# Fitting a nanobody to a methyltransferase domain, swap by swap

The surface covered by this nanobody was a patch of loops and neighboring helices, where an exposed phenylalanine and a proline lay among charged side chains and accessible backbone. It belonged to a methylated-DNA-[protein]-cysteine S-methyltransferase DNA binding domain-containing protein from Acidobacteriota.

Target sequence, possibly one domain of that protein: MKALRLPSEALAERIREAVRRVPAGFVATYGDIARAVHPRCSPRQVGWALRRAPDGLGLPWHRILAAGGRIALPGEAGLEQRMRLETEGVRFAGRRVRIEEHRYQEL

Starting nanobody: QVQLQESGGGLVQPGGSLRLSCAASGSIDNIKAVGWYRQAPGKQREPVAISNYRGIPDYAEPVKGRFTISRDNAQNKVYLQMNSLKPEDTAVYYCWLRLFGAGRSSWGQGTQVTVSS

Predicted starting complex, target first:
């Protein structure tokens, strides 16, 4: 049995700060962000914080990927994510980002 | 093997300007990105300005509009023009470089920038 825990506003802002650190041409996984945040959070909380970000923040949400370089967003949102990444020089193999080439290691 | 050497740091009054320079040498074919990080006392090192191999710059929010990254490809130098400096810009500034295919990034030794009255 588990209790559902949404991130606090302070935690959500720490998540968004970590995401802002990922520069153009690089990517990170939700897990990478979760491990970089203190106190450590879950990848699900990362996704939740990004979804709730105010529209005017300019967060590079598109640089955050599921495990193995997969775009988890469906439909047109996933297409937009791919297009933004390709514009920044991020390379794909099929549907997955070549994550070993683009992973940001300075979180 | 890449070596990076920063210069141009110093003491400056608020509102002033500095230009940092980073000389890159060694095996620097296939540069994926170059740029600048900074670390203030008691804080985590953070990105300031990064230019990827397509020339797309990325700036930290607190420095947008005030700092400009540029490159001189012929001399293998990277510059950071810092205008309208504020006390909160005080930090050690590090040159940073990532090559395609490299397992790790390369870092310079750092240059101190101090903005104080």
């Amino acid at each position: 049995m588990k209790a559902l825990r949404l991130p606090s506003e302070a935690l959500a802002e720490r998540i968004r700060e970590a995401v802002r650190r990922v520069p153009a041409g690089f990517v990170a996984t939700y897990g990478d962000i979760a491990r970089a945040v203190h106190p450590r959070c879950s990848p699900r909380q990362v996704g939740w914080a990004l979804r709730r970000a105010p529209d005017g923040l300019g967060l590079p949400w598109h640089r955050i990927l599921a495990a193995g370089g997969r775009i988890a967003l469906p439909g047109e949102a996933g297409l937009e994510q791919r297009m933004r990444l390709e514009t920044e020089g991020v390379r794909f193999a099929g549907r997955r980002v070549r994550i070993e080439e683009h992973r940001y290691q300075e979180l | 093997q890449v070596q990076l050497q920063e210069s141009g740091g110093g003491l400056v009054q608020p509102g002033g300007s500095l230009r940092l320079s980073c000389a890159a040498s060694g095996s620097i074919d296939n540069i994926k990105a170059v740029g600048w990080y900074r670390q203030a006392p008691g804080k985590q090192r953070e990105p300031v300005a990064i230019s990827n191999y397509r020339g797309i710059p990325d700036y930290a929010e607190p420095v947008k509009g005030r700092f400009t990254i540029s490159r001189d490809n012929a001399q293998n130098k990277v510059y950071l023009q810092m205008n309208s400096l504020k006390p909160e810009d005080t930090a050690v500034y590090y040159c940073w470089l990532r090559l395609f295919g490299a397992g790790r990034s390369s870092w310079g030794q750092g240059t101190q920038v101090t903005v104080s009255s």

All structures and binding changes here came from computer predictions, with nothing measured in the lab. Each step altered the parent sequence, meaning the best design up to that point. Residues are numbered sequentially along each chain, without an antibody numbering scheme.

## 1. W96T + S105V

In the binder's CDR3 loop, Trp96 rested against target Phe26 and Glu106, and both it and Ser105 hydrogen-bonded to that glutamate. The double swap was predicted to bind worse. No reliable pose emerged, and either the lost ring or the lost serine hydroxyl could have been responsible.

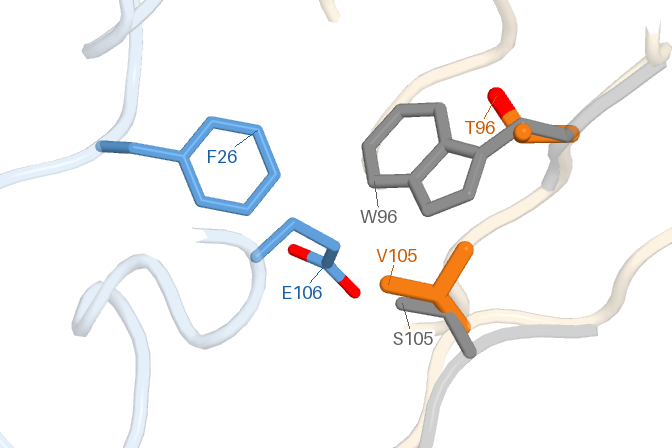
W96T + S105V overlaid on the parent's pose, with old side chains in gray, new ones in orange, and target Phe26 and Glu106 in blue. Only one of the repeated predictions is pictured each time, with dashes for its possible hydrogen bonds; the text goes by what most predictions agree on, which may be fewer bonds.

## 2. W96Y

Trp96 alone changed, offering target Phe26 and Glu106 a different aromatic ring. Predicted binding was worse, and the nanobody's placement was uncertain. Tyrosine may have been unable to match tryptophan's broad face and the position of its hydrogen-bond donor.

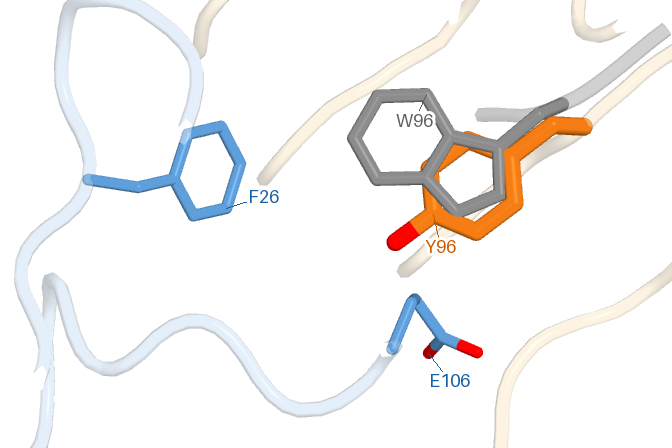
W96Y beside target Phe26 and Glu106.

## 3. S105Y

Ser105, a hydrogen-bond partner of target Glu106, became tyrosine. This variant was predicted to bind worse and gave no dependable structure. The hydroxyl survived, but a long, rigid ring probably held it in a less useful place.

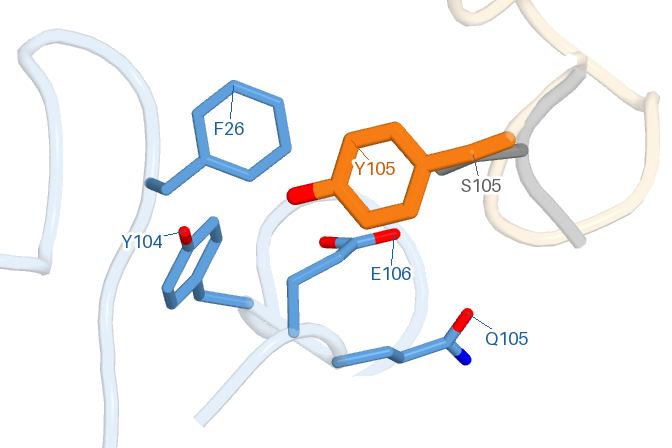
S105Y overlaid on the parent's pose, near target Phe26, Tyr104, Gln105 and Glu106.

## 4. D58V

In CDR2, Asp58 touched target Pro23, hydrogen-bonded to the Ala24 backbone and formed a salt bridge with Arg63. With valine there, the design was expected to bind worse. Its contacts were unresolved, but a hydrocarbon side chain cannot form a salt bridge, which likely mattered.

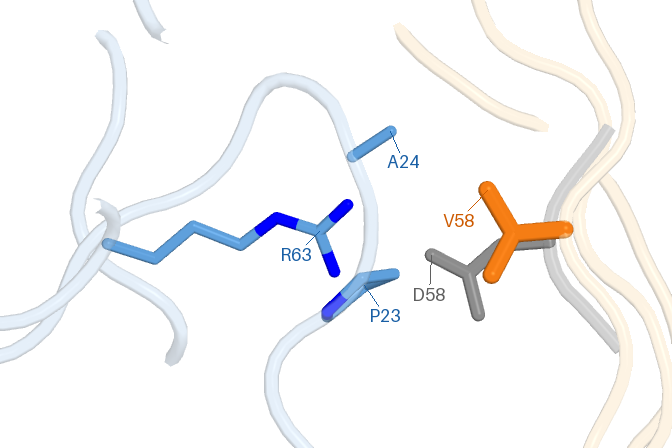
D58V overlaid on the parent's pose, with target Pro23, Ala24 and Arg63.

## 5. W96K

Lysine replaced the tryptophan lying against target Phe26 and Glu106. Modelled binding worsened, with no convincing pose. A positive charge near glutamate apparently could not make up for the missing aromatic surface.

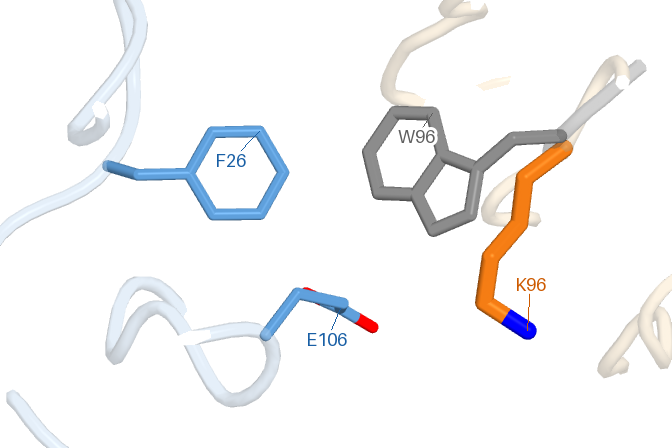
W96K overlaid on the parent's pose, next to target Phe26 and Glu106.

## 6. I50F

Ile50 in CDR2, nestled against target Pro23, became phenylalanine. The variant was predicted to bind worse and could not be placed reliably. Both side chains are hydrophobic, so size or shape was the likelier problem.

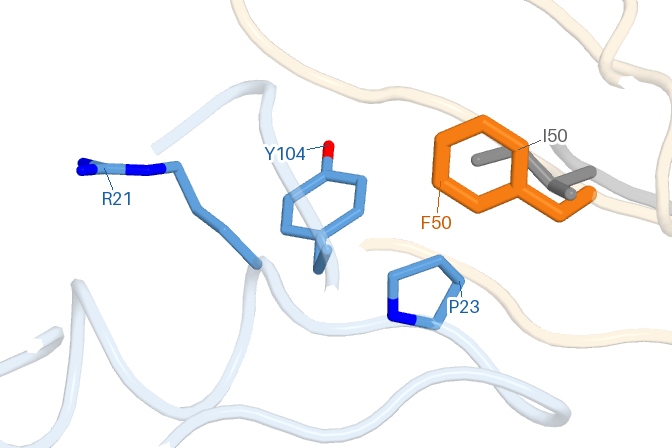
I50F near target Arg21, Pro23 and Tyr104.

## 7. R54L

Arg54 in CDR2 hydrogen-bonded to the backbone of target Glu86 and Thr87 and touched Gly89. With leucine in its place, the design was predicted to bind far better and became the parent sequence.

Leu54 only grazed target Thr87, Glu88 and Gly89, and binder Trp96 lost its hydrogen bond to target Glu106, so the contacts did not explain the gain. Possibly arginine's bonds had not repaid the cost of immobilizing a long, charged side chain and stripping away its water.

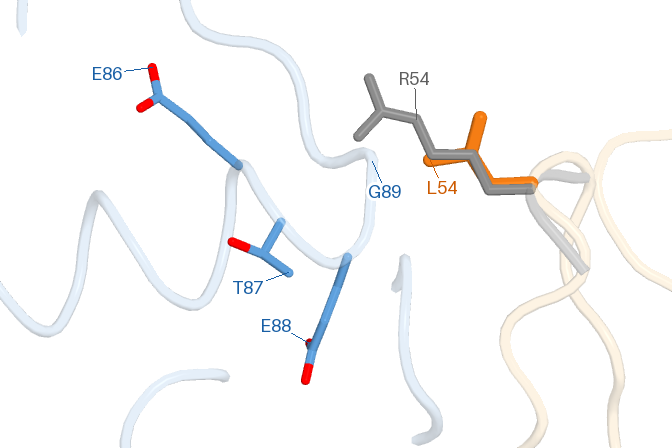
R54L alongside target Glu86, Thr87, Glu88 and Gly89.

## 8. S105N

Asparagine replaced the serine bonded to target Glu106. Computed binding was far worse, and no trustworthy pose remained. Asparagine can also donate hydrogen bonds, which suggested that polarity alone was insufficient and geometry mattered too.

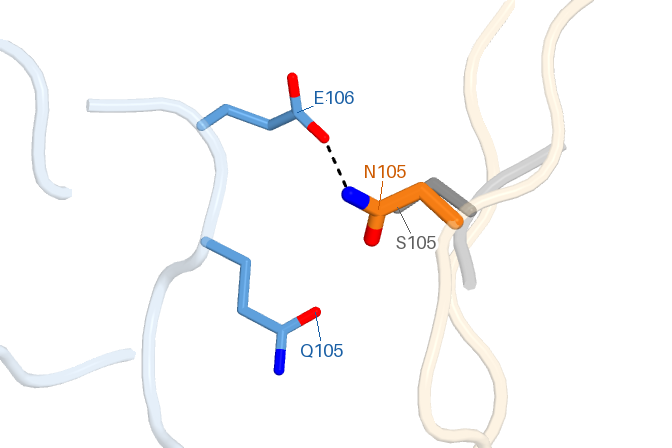
S105N beside target Gln105 and Glu106.

## 9. D58H

Histidine took over from Asp58, the partner of target Pro23, Ala24 and Arg63. The design was predicted to bind much worse. Its placement was unclear, but a mostly neutral ring was presumably a poor substitute for a carboxylate facing arginine.

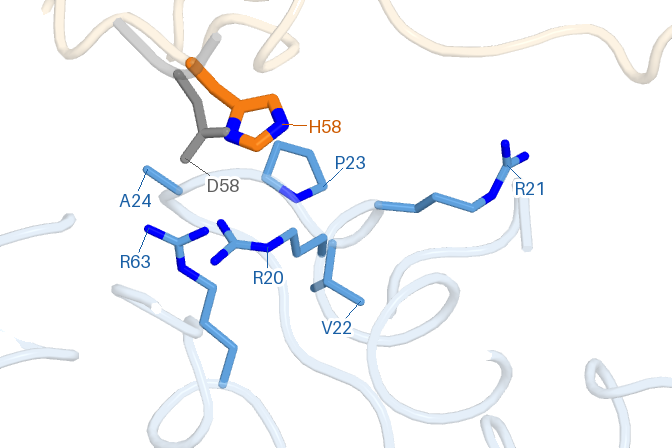
D58H with nearby target residues, including Pro23, Ala24 and Arg63.

## 10. K32L

In CDR1, Lys32 leaned on target Phe26 and hydrogen-bonded to His102 and the Gly25 backbone. The leucine variant was predicted to bind better, so K32L joined R54L in the parent sequence.

Leu32 kept only the Phe26 contact. Elsewhere, binder Trp96 regained its bond to target Glu106, and binder Arg98 gained one to the backbone of target Arg103. Leucine may have covered the phenyl ring without the cost of partly burying a charge.

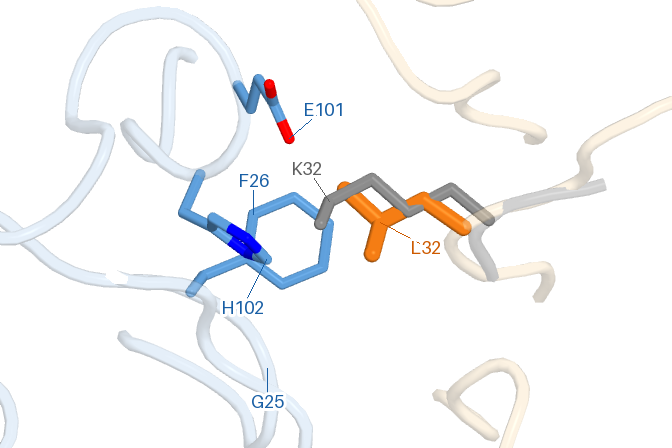
K32L among target Gly25, Phe26, Glu101 and His102.

## 11. Y53F

Tyr53 in CDR2 lay against target Gly89 and hydrogen-bonded to its backbone. Removing the hydroxyl made predicted binding worse. Phe53 still touched Gly89, and binder Leu54 gained contact with target Glu88, but this apparently did not offset the missing bond.

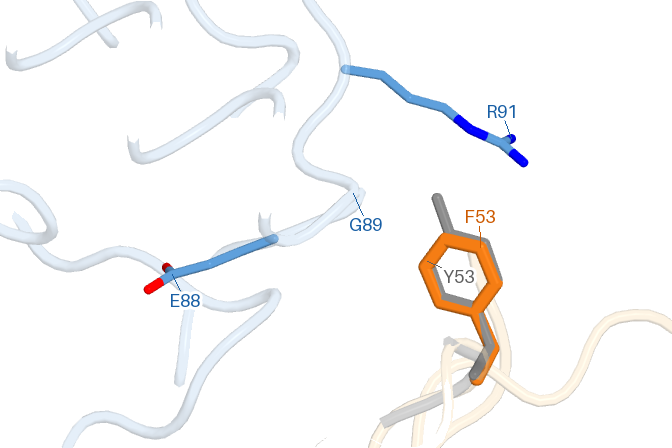
Y53F near target Glu88, Gly89 and Arg91.

## 12. N52L + D58Y

Asn52 in CDR2 bonded to the backbone of target Ala24 and Glu88, while binder Asp58 engaged target Pro23, Ala24 and Arg63. With both replaced, the design was expected to bind far worse and lacked a credible pose. Dismantling this polar network was the likely cause, though neither swap was isolated.

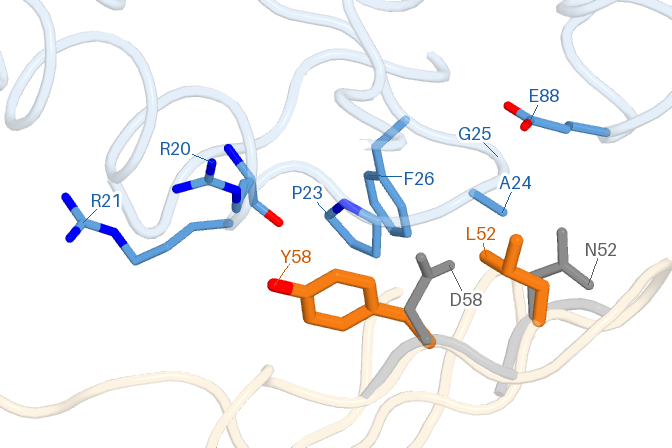
N52L + D58Y overlaid on the parent's pose, near target residues including Pro23, Ala24 and Glu88.

## 13. S105Q

Glutamine replaced Ser105 opposite its hydrogen-bond partner, target Glu106. Predicted binding was about the same, and the parent sequence kept serine.

Gln105 preserved that bond, perhaps because it could flex where asparagine and tyrosine could not. Binder Phe100 gained contact with target His102, and binder Ala102 formed a backbone-to-backbone bond with target Glu100. However, binder Trp96 lost its bond to Glu106, possibly cancelling the gains.

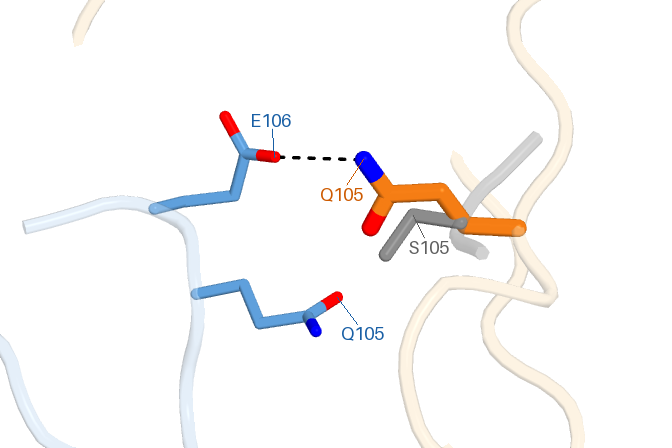
S105Q beside target Gln105 and Glu106.

## 14. D58Y + F100T

Asp58 held target Pro23, Ala24 and Arg63, and Phe100 in CDR3 rested on target Arg91. The double variant was predicted to bind far worse.

Tyr58 touched target Arg21 and Pro23 but lost the salt bridge and backbone bond. Thr100 made no lasting contact, although binder Arg98 now reached target Gln105. Losses at either swapped position could have driven the decline.

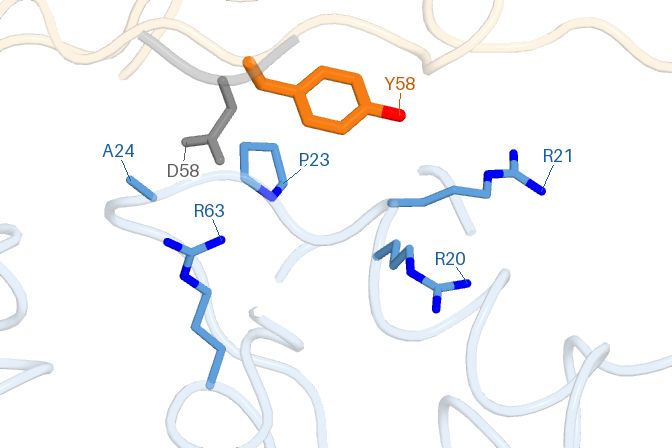
D58Y with target Arg20, Arg21, Pro23, Ala24 and Arg63.

## 15. S105Y

Tyrosine again replaced the serine bonded to target Glu106, now with Leu32 and Leu54 in the binder. Modelled binding was far worse, with no settled pose. The changes in the other loops seemed not to have made a rigid ring any more suitable here.

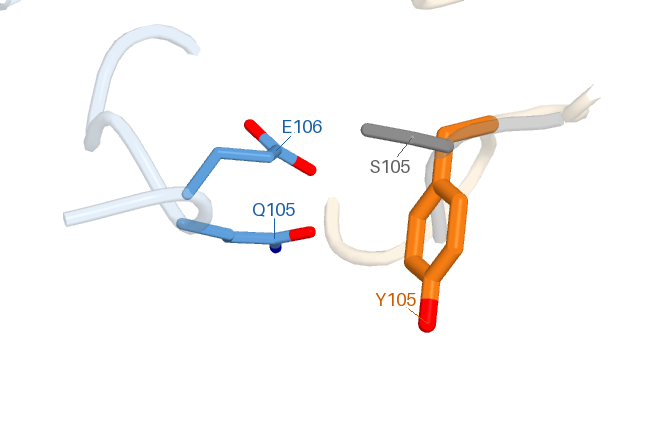
S105Y overlaid on the parent's pose, by target Gln105 and Glu106.

## 16. Y53R + L54F

Binder Tyr53 and Leu54 both touched target Gly89, with the tyrosine also bonding to its backbone. The variant was predicted to bind much worse, and its contacts could not be established. Losing Tyr53 plausibly contributed, as in step 11, but the bulkier residue at 54 could also have hurt.

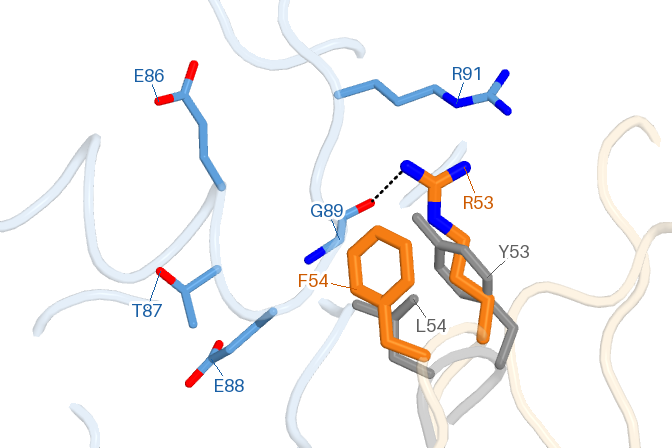
Y53R + L54F beside target Glu86 through Gly89 and Arg91.

## 17. F100W + G103Q

In CDR3, Phe100 lay on target Arg91, while binder Gly103 just brushed target Gln105. This design was predicted to bind better, and both swaps entered the parent sequence.

Trp100 spanned target Arg91, Glu101 and His102, and binder Gln103 used its backbone to hydrogen-bond to target Gln105. The wider ring, the new bond or both may have helped.

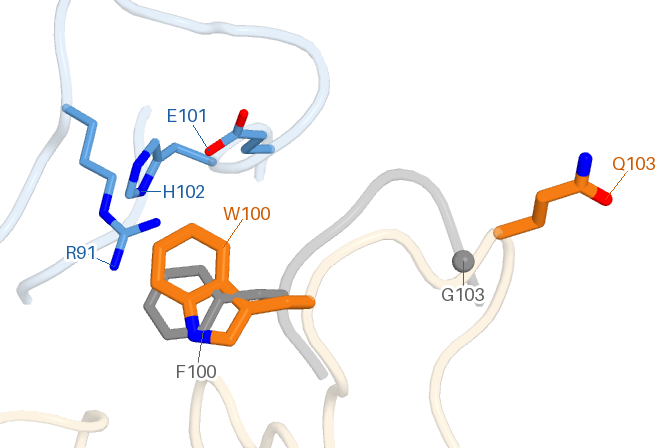
F100W + G103Q with target Arg91, Glu101 and His102.

## 18. W100F + S105Q

Trp100, which covered target Arg91, Glu101 and His102, reverted to phenylalanine, and glutamine replaced the serine bonded to target Glu106. Predicted binding was far worse, without a reliable pose. Since S105Q had been neutral in step 13, the smaller ring was a reasonable suspect, but glutamine might have behaved differently with Gln103 in the same loop.

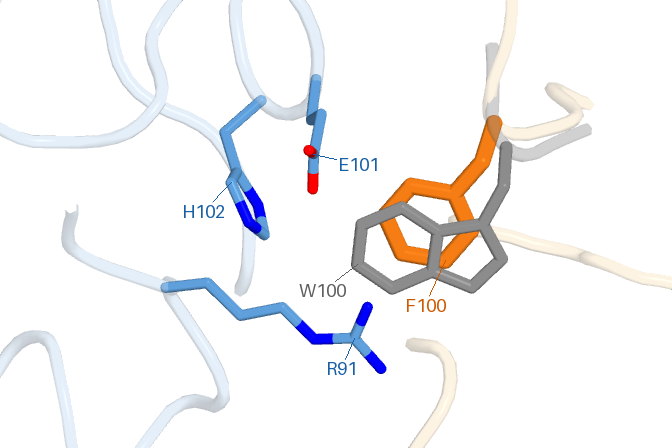
W100F overlaid on the parent's pose, near target Arg91, Glu101 and His102.

## What this target wants from a binder

The best design came from step 17 and carried K32L + R54L + F100W + G103Q. It was predicted to bind far better than the start, with moderate confidence in the modelled interface.

Final sequence: QVQLQESGGGLVQPGGSLRLSCAASGSIDNILAVGWYRQAPGKQREPVAISNYLGIPDYAEPVKGRFTISRDNAQNKVYLQMNSLKPEDTAVYYCWLRLWGAQRSSWGQGTQVTVSS

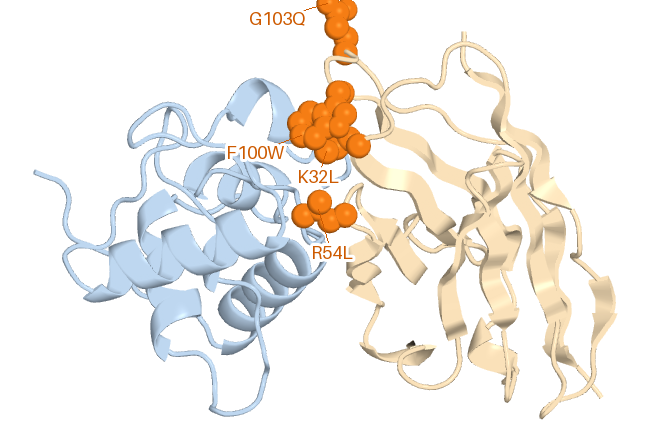
The final complex, with the target in pale blue, the binder in pale orange and side chains that differ from the start as orange spheres.

The predictions favored covering target Phe26 with binder Leu32, Ala33, Trp96 and Arg98. Beside it, target Glu106 took hydrogen bonds from Trp96 and Ser105, with glutamine at 105 tolerated as a lone swap.

In CDR2, they favored aspartate at 58 facing target Arg63, isoleucine at 50 against target Pro23, and tyrosine at 53 with leucine at 54 over target Gly89. Binder Asn52 added backbone bonding but was never changed alone. In CDR3, tryptophan at 100 and glutamine at 103 were favored as a pair.

The predictions argued against replacing Trp96 or Asp58, removing the Tyr53 hydroxyl, or putting phenylalanine at 50 or tyrosine or asparagine at 105. They also preferred leucine to the long, positively charged residues at 32 and 54, even though those made hydrogen bonds to the target.